# A helical minibinder for a Bacteroidota sigma-70 factor

The binder covers a largely helical surface of RNA polymerase sigma-70 factor from Bacteroidota. One stretch lies midway along the target chain and another near its C-terminus, both mixing greasy side chains with positive charges.

Target sequence: MQNFSDNELLTSMVTGDEAAFTEIYHRYWQRLLAIAWKHTHDESSAKEIVQEVLINLWDRRASLEISQLSHYLATAIKFSVFKHYHQQQRRKNILQSIFRTTHSADDEKIYARLLDDYINGIVEKLPEKCRQVYKLSRLEGKTNQQIASVMNISEKTAEAHLTKALRTIRLNLRHINMLFFL

Starting binder, 72 residues in two helices: SQEEIDKFKEFIQFNEGQIKEAKSILKEAKELKKDASGEEKKFYENIIKQLKEAIKILKADIKNLKQMIKQQ

Computed backbone of the complex, before any changes:
């Protein structure tokens, strides 16, 4: 059965061929576990979700219409994860969710440090004027008026640099959170 | 069951919200790219490419979820 296509295996499985299901199970188990692990960060939960998805595929074999088995199974894993962990705040901020998976009062300090390190990496990539204004504002607590004096620029120029720095940081945080959800 | 259908619809709405967010980030990345050059420009070009791919994945997931509802 290793040489059979997914569609050939599905056709056989629909008629009750357990060997076809066993081949699908072996073909997909590791891939599905990787997807489930990515979203749960818990090996026991990931294994349970993969087992649930594959058992449901078998149980509902006669009623399912599947054009691309790999895409169907990946979507089914993500849906099963959503059903078990559907607290939307946690999902909206996957980056924060990951840092919080080590949960304790001490873990909140570690989370804050990791987030700060990530933000500092973004800050080092900013244009120099934007980087200087950001550091004076957010790390040293200076007002735009004080920044303007220190850098010998207008308050409007200082505000523009800070706005660009904050836009860039927010964009990167939103981007990584989006990719991590996938 | 109707309860399962409602959960599929809820997840579709969640994915639609993620597409809206990806499109919003994409728009802002294009605006920031306009004033960028060199490595900064390449950085935004890569973000734009990744967001376009993310939107394709999210749309494919929604299509599959809608098909799963039909099979309930």
């Amino acid at each position: 059965m290793q040489n059979f296509s997914d569609n050939e295996l599905l056709t056989s499985m629909v008629t009750g061929d357990e060997a076809a299901f066993t081949e699908i199970y072996h073909r997909y188990w590791q891939r599905l576990l990787a997807i489930a692990w990515k979203h749960t960060h818990d090996e026991s939960s990931a294994k349970e979700i993969v087992q649930e998805v594959l058992i449901n595929l078998w149980d509902r074999r006669a009623s399912l219409e599947i054009s691309q088995l790999s895409h169907y199974l990946a979507t089914a894993i993500k849906f099963s994860v959503f059903k078990h962990y559907h607290q939307q705040q946690r999902r909206k901020n996957i980056l924060q969710s990951i840092f919080r998976t080590t949960h304790s009062a001490d873990d909140e300090k570690i989370y804050a440090r990791l987030l700060d390190d990530y933000i500092n990496g973004i800050v080092e990539k900013l244009p120099e004027k934007c980087r200087q204004v950001y550091k004076l504002s957010r790390l040293e607590g200076k007002t735009n008026q004080q920044i303007a004096s220190v850098m010998n620029i207008s308050e409007k120029t200082a505000e523009a640099h800070l706005t660009k720095a904050l836009r860039t940081i927010r964009l990167n945080l939103r981007h990584i959170n989006m990719l991590f959800f996938l | 069951s109707q309860e399962e259908i409602d959960k599929f619809k809820e997840f579709i709405q969640f994915n639609e919200g993620q597409i809206k967010e990806a499109k919003s980030i994409l728009k802002e990345a294009k605006e920031l790219k306009k004033d960028a050059s060199g490595e900064e420009k390449k950085f935004y070009e890569n973000i734009i490419k990744q967001l376009k791919e993310a939107i394709k994945i999210l749309k494919a997931d929604i299509k599959n979820l809608k098909q799963m509802i039909k099979q309930q």

All structures and binding effects described here are computed, and none is measured. Each trial makes its swaps in the template, the best design so far.

## The second helix and the first helix's face

What do Leu58Trp and Asp61Gly do in the second helix?

Result: The variant underperforms in silico by a wide margin, with no reliable binding pose. In the template, Leu58 rests on target Leu182, while Asp61 hydrogen-bonds to target Thr75 and forms a salt bridge with target Lys78. Glycine can do neither and tends to loosen helices, though tryptophan's bulk may also matter.

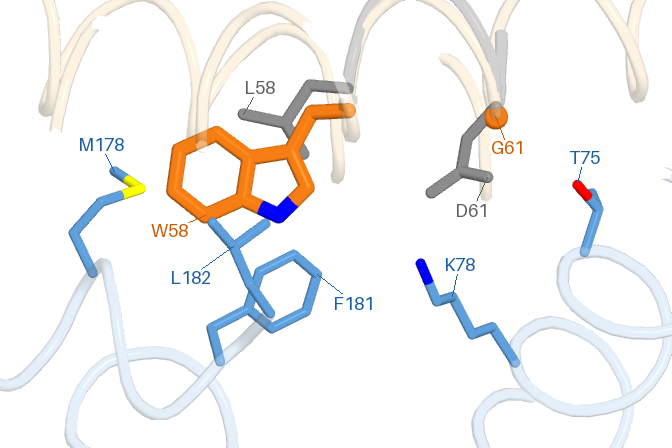
Leu58Trp and Asp61Gly, overlaid on the template's pose near target Thr75, Lys78 and Leu182, with old side chains gray, new ones orange and target residues blue. The close-ups each come from a single predicted structure, whose polar contacts are dashed; a bond that most other predictions lack is treated as absent in the text.

How do Lys7Val, Glu10Leu and Ala22Leu fare in the first helix?

Result: Together they underperform badly in silico, and the binder cannot be placed confidently. Lys7 lies against target Phe79 and Lys83, Glu10 against target Phe82, and Ala22 against target Met178. Making these positions greasier is evidently not enough, perhaps because reach and shape also count.

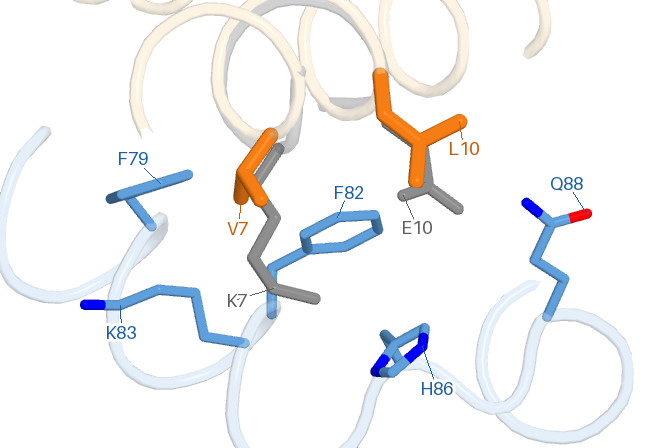
Lys7Val and Glu10Leu, overlaid on the template's pose beside target Phe79, Phe82 and Lys83.

What follows from Phe8Ile, Ile25His and Leu32Glu along the same helix?

Result: This design underperforms in silico. Ile8 still touches target Phe79, and His25 keeps the contacts with target Leu171, Arg174 and His175. Glu32 turns packing on target Arg167 into a salt bridge, and binder Glu28 gains another with target Arg170. Exposed charge pairs may not repay the loss of hydrophobic surface.

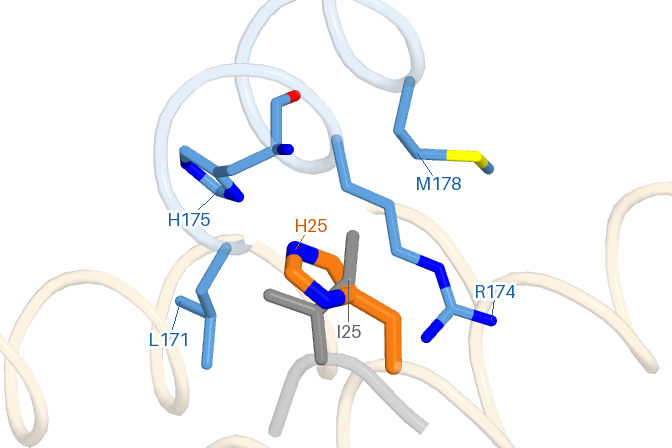
Ile25His with target Leu171, Arg174, His175 and Met178.

What about Phe11Met with Ala29Val?

Result: In silico, the pair underperforms. Met11 meets the same target residues as the phenylalanine, Lys78, Phe79 and Phe82, but a flexible chain may fit them less snugly than a ring. Val29 loses alanine's faint contact with target Leu171. Elsewhere, binder Glu28 loses its salt bridge to target Arg167, and binder Gln71 its hydrogen bond with target Arg60.

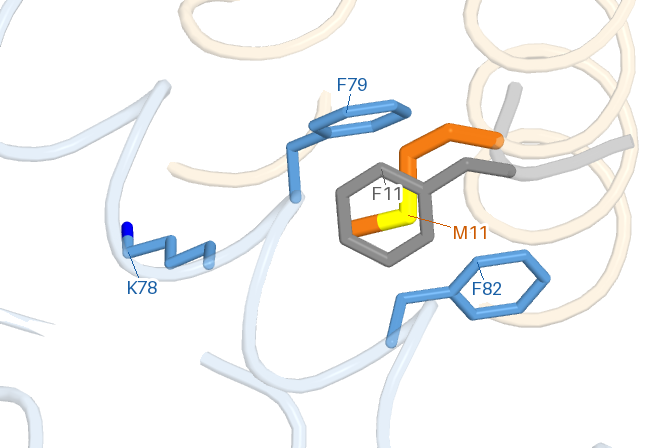
Phe11Met among target Lys78, Phe79 and Phe82.

## Polar contacts and the ends of the helices

How does the binder respond to Glu31Tyr, Asp61Asn and Asn64Tyr?

Result: It underperforms heavily in silico, without a dependable pose. Glu31 only grazes target Arg167, whereas Asp61 and Asn64 both hydrogen-bond to target Thr75. Asn61 lacks the charge that pairs with target Lys78, and Tyr64 is probably too long to reproduce asparagine's bond.

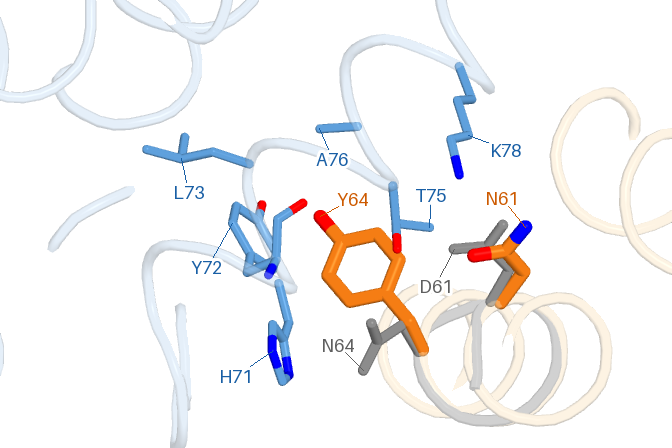
Asn64Tyr and Asp61Asn, overlaid on the template's pose around target Tyr72, Thr75 and Lys78.

What happens with Phe43Asn, early in the second helix, and Gln72Ile, at the C-terminus?

Result: The pair outperforms the template in silico, and both swaps are carried forward. Phe43 packs against target Asn172, which Asn43 merely brushes. Binder position 72 grazes target Arg60 before and after. A polar side chain may suit a polar neighbour, but the contacts do not explain the gain.

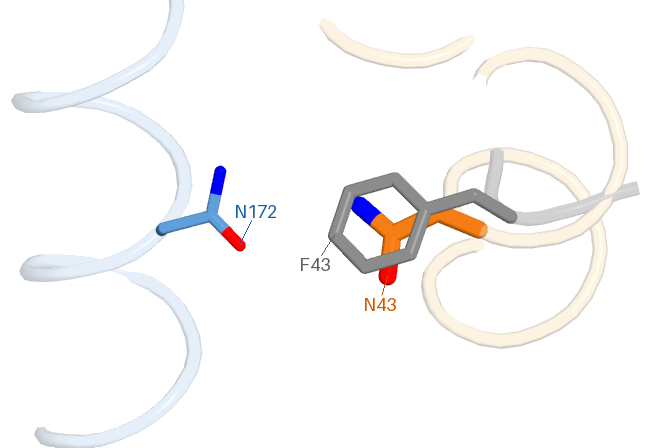
Phe43Asn beside target Asn172.

What do Gln18Thr and Gln71Lys bring, one in each helix?

Result: The variant underperforms sharply in silico, and its pose shifts. Gln18 reaches target Met178 and Phe181, the shorter threonine only Met178. Gln71 hydrogen-bonds with target Arg60 and Glu65 and touches target Leu64, while Lys71 holds no lasting contact, possibly repelled by the arginine. Binder Asn64 also loses its bond to target Thr75.

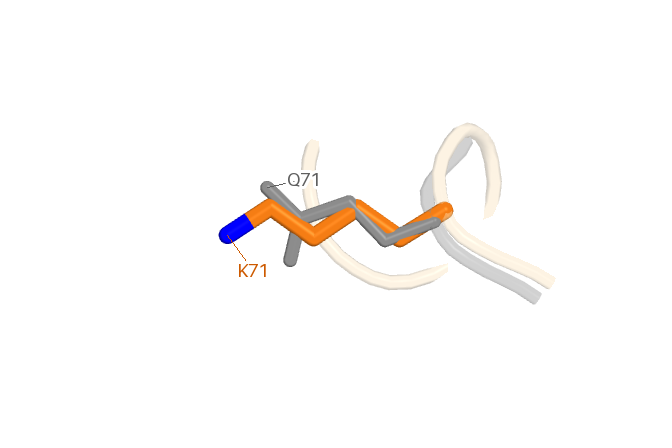
Gln71Lys, with the template laid onto the variant's pose and no target residue near enough to draw.

Where do Leu32Ala, Leu58Glu and Asn64His lead?

Result: They underperform in silico by a long way, leaving no credible pose. Alanine shortens the side chain that covers target Arg167 and Leu171. Glutamate puts a charge where Leu58 meets greasy target Leu182, and histidine replaces a hydrogen-bond partner of target Thr75. Any of these could contribute.

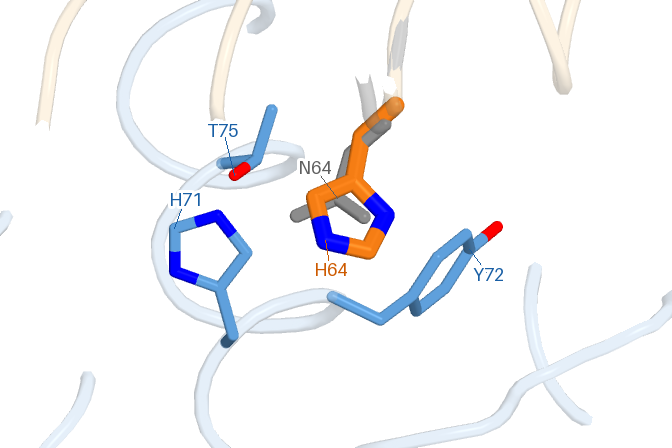
Asn64His near target His71, Tyr72 and Thr75.

How do Glu4Gln, Lys7Arg and Glu28His play out in the first helix?

Result: The trio falls far behind, underperforming in silico with no settled pose. Glu4 skims target Arg60, Lys7 lies on target Phe79, and Glu28 pairs with target Arg167 while touching Leu171. Removing two acids plausibly makes the binder a poorer match for this positively charged surface.

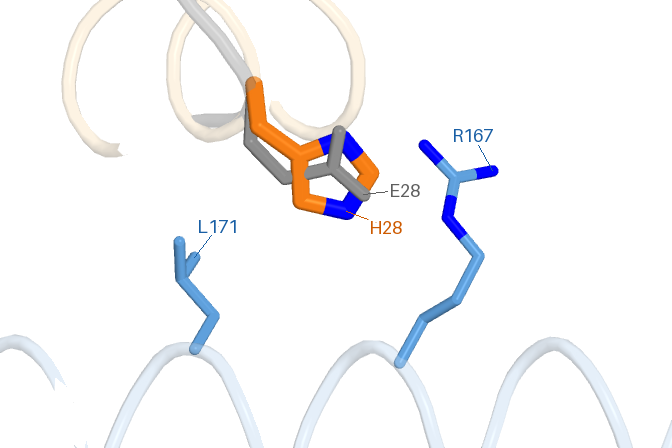
Glu28His, overlaid on the template's pose next to target Arg167 and Leu171.

And Gln18Glu, Glu21Asp and Gln50Asn, midway along the helices?

Result: Despite their conservative look, they underperform severely in silico, and no pose is trustworthy. Glu18 adds charge where glutamine touches target Met178 and Phe181. The other swaps each remove a carbon, which may put Glu21's salt bridge to target Arg174 and Gln50's hydrogen bond to target His175 out of reach.

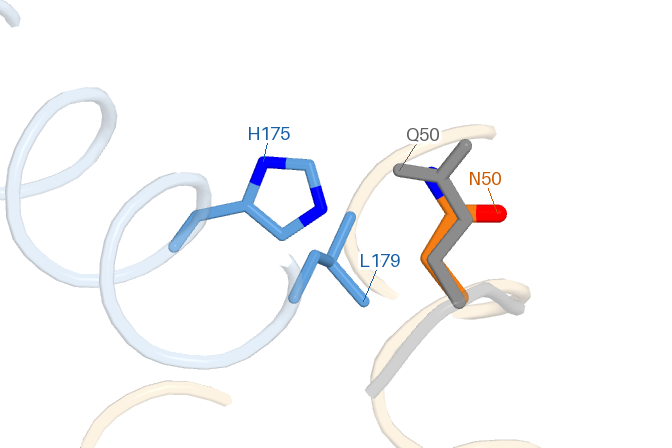
Gln50Asn with target His175 and Leu179.

## Around the target's phenylalanines

What is the effect of Lys7Tyr, Phe8Leu and Tyr44Phe?

Result: This combination outperforms in silico and becomes the template. Where Lys7 touches only target Phe79, Tyr7 extends across target Lys83, His86 and Gln87 as well. Leu8 stays on target Phe79, and Phe44 keeps target Leu171 but gives up a hydrogen bond to target Thr168. The tyrosine's broad footprint is a plausible cause, though no trial separates the three.

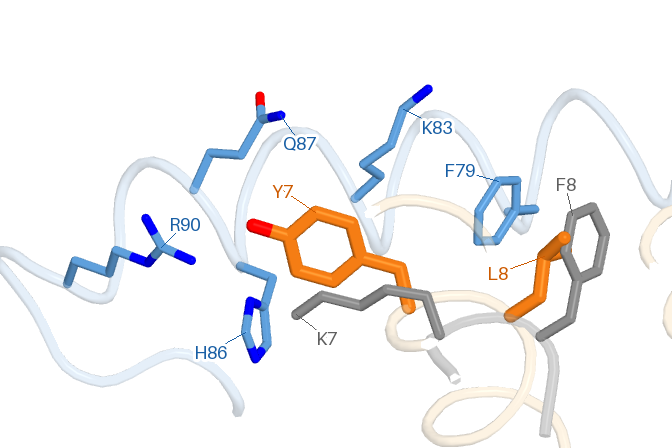
Lys7Tyr and Phe8Leu with target Phe79, Lys83, His86 and Gln87.

How does the design take Phe11Ala, Glu21Asn and Glu28Ala?

Result: It underperforms drastically in silico and has no convincing pose. Ala11 removes the ring lying against target Lys78, Phe79 and Phe82. The other swaps remove the acids paired with target Arg174 and Arg167, so the first helix probably loses its grip on both stretches at once.

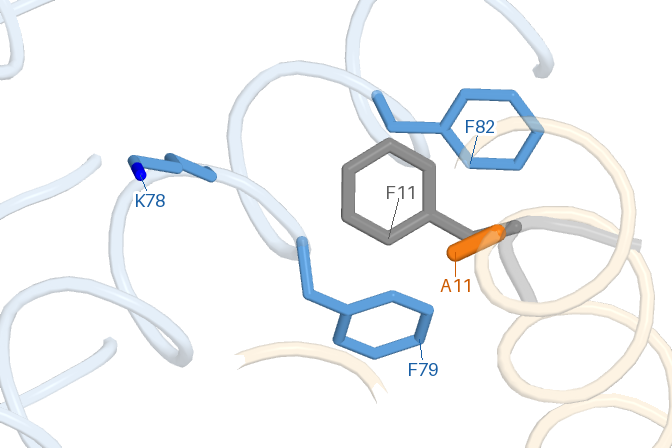
Phe11Ala, overlaid on the template's pose by target Lys78, Phe79 and Phe82.

What comes of Asp35Glu and Ala54Phe?

Result: These two underperform in silico. Either acid at position 35 only grazes target Lys164. Phe54 adds target Met178 to alanine's contact with target Leu182, but binder Leu58 loses Leu182, and binder Ile25 and Tyr7 lose target His175 and Gln87, respectively. The ring may wedge neighbouring surfaces apart.

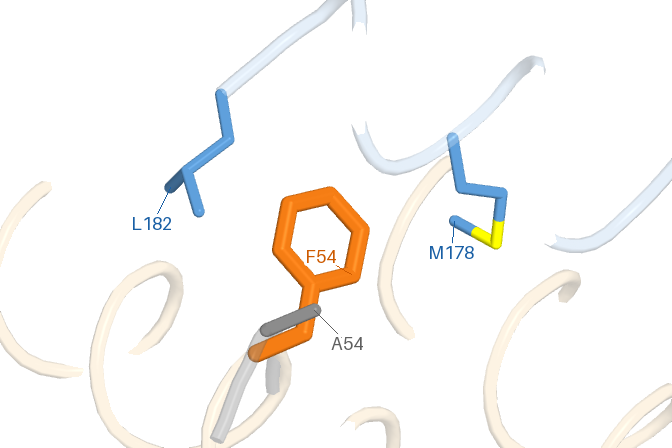
Ala54Phe against target Met178 and Leu182.

What do Tyr7Phe and Phe11Ile do, a helical turn apart?

Result: The variant underperforms in silico, settling in a different pose. Neither new residue keeps a steady contact, so their hold on the patch around target Phe79 is gone, and binder Glu4 and Leu8 leave it too. The missing hydroxyl, the missing ring or both could be responsible.

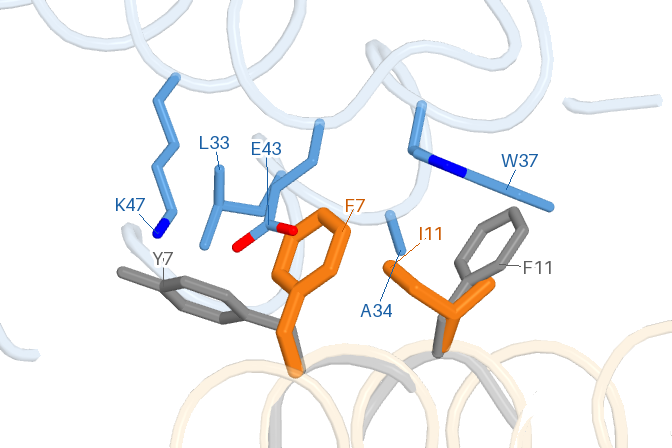
Tyr7Phe and Phe11Ile, with the template laid onto the variant's pose near target Leu33, Ala34 and Trp37.

## The middle of the interface and its flanks

How do Ala29Val and Ile57Trp compare with the template?

Result: They underperform it in silico. Val29 touches target Leu171 as alanine does, and Trp57 trades a faint contact with target Lys78 for packing on target His71. Binder Glu28 gains a salt bridge to target Arg174, but binder Tyr7, Ile25 and Leu32 each lose a contact, suggesting that the added bulk disturbs the fit.

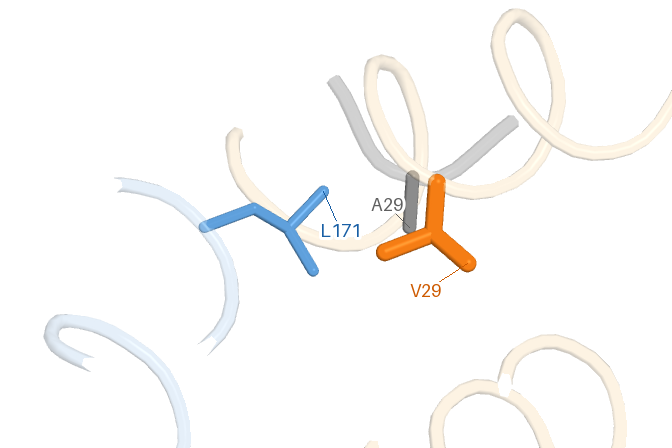
Ala29Val beside target Leu171.

What of Ala22Ser with Gln71Asn?

Result: The pair roughly matches the template in silico and is not kept. Ser22 touches target Met178 more lightly than alanine. Asn71 stays on target Leu64 but lacks glutamine's hydrogen bond to target Tyr72, and binder Gln67 loses one to target Glu65. These contacts appear dispensable.

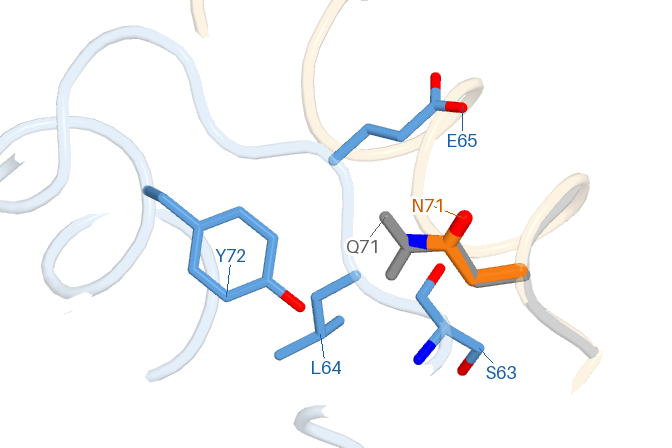
Gln71Asn near target Leu64, Glu65 and Tyr72.

What happens under Phe11Arg, Ile25His and Glu40Leu?

Result: In silico the design underperforms greatly, with no reliable placement. Arg11 brings positive charge to the site beside target Lys78, and His25 makes the contact with target Leu171 more polar. Leu40 cannot form the salt bridge to target Lys164 that Glu40 makes while resting on target Pro127. Their separate effects are unknown.

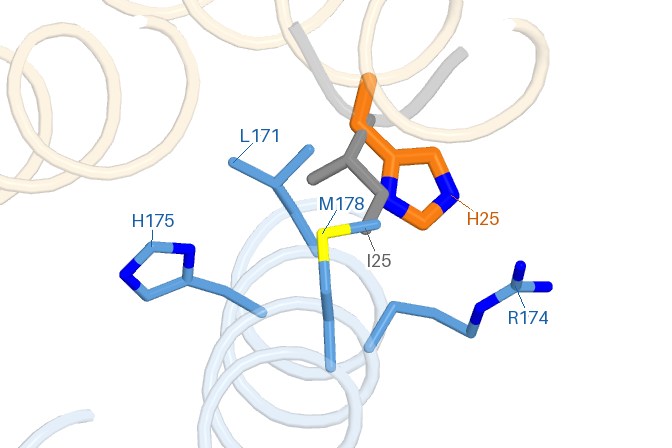
Ile25His among target Leu171, Arg174, His175 and Met178.

How do Leu51Ala, Leu58Phe and Ala60Ile fare in the second helix?

Result: The three outperform in silico and are carried forward. Position 51 moves from target His175 to Met178. Phe58 covers target Met178, Phe181 and Leu182, where leucine reaches only Leu182, and Ile60 finds target His71, where alanine has no steady partner. Binder Ile47 and Ala54 gain packing, while Glu21 and Ala22 lose target Met178. Trimming one side chain while enlarging others may seat this helix better.

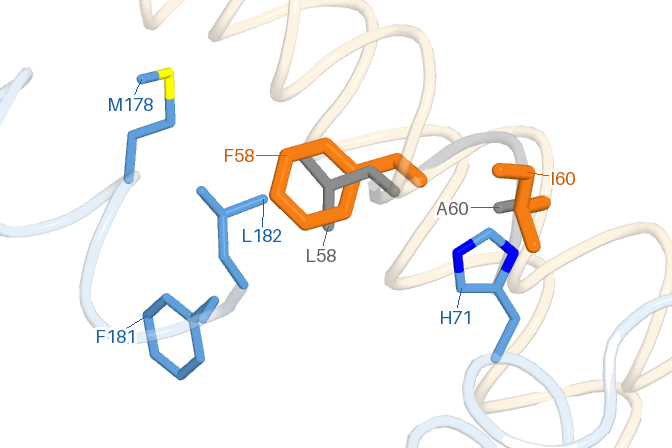
Leu58Phe and Ala60Ile with target His71, Met178, Phe181 and Leu182.

## What this target wants from a binder

The best design carries Lys7Tyr, Phe8Leu, Phe43Asn, Tyr44Phe, Leu51Ala, Leu58Phe, Ala60Ile and Gln72Ile. It far outperforms the starting binder in silico, with a confidently predicted interface.

Final sequence: SQEEIDYLKEFIQFNEGQIKEAKSILKEAKELKKDASGEEKKNFENIIKQAKEAIKIFKIDIKNLKQMIKQI

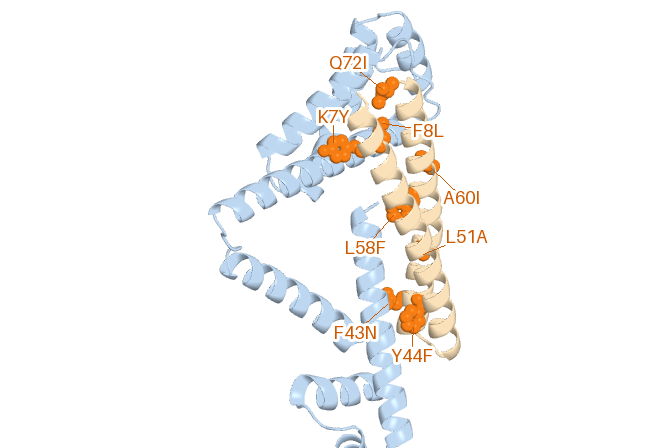
The final complex, with the target pale blue, the binder pale orange and side chains that differ from the start as orange spheres.

Because swaps come in groups, preferences at single positions are inferences. The predictions favor binder Tyr7 and Phe11 on the patch around target Phe79 and Phe82, and every variant replacing Phe11 underperforms. Along the target's C-terminal helix, they favor hydrophobic binder residues at 25, 32, 44 and 47, and phenylalanine at 58 with small alanines at 51 and 54.

Around this packing, the predictions favor binder Glu21, Glu28, Glu40 and Asp61, facing target Arg174, Arg167, Lys164 and Lys78, respectively. Binder Asp61 and Asn64 supply short hydrogen-bonding side chains for target Thr75, and Gln50 a longer one for target His175.

The predictions argue against removing those acids, putting charge at binder positions 11 or 58, or adding bulk at 29, 54 or 64. An extra contact is no guarantee of a computed gain, especially when others are lost with it.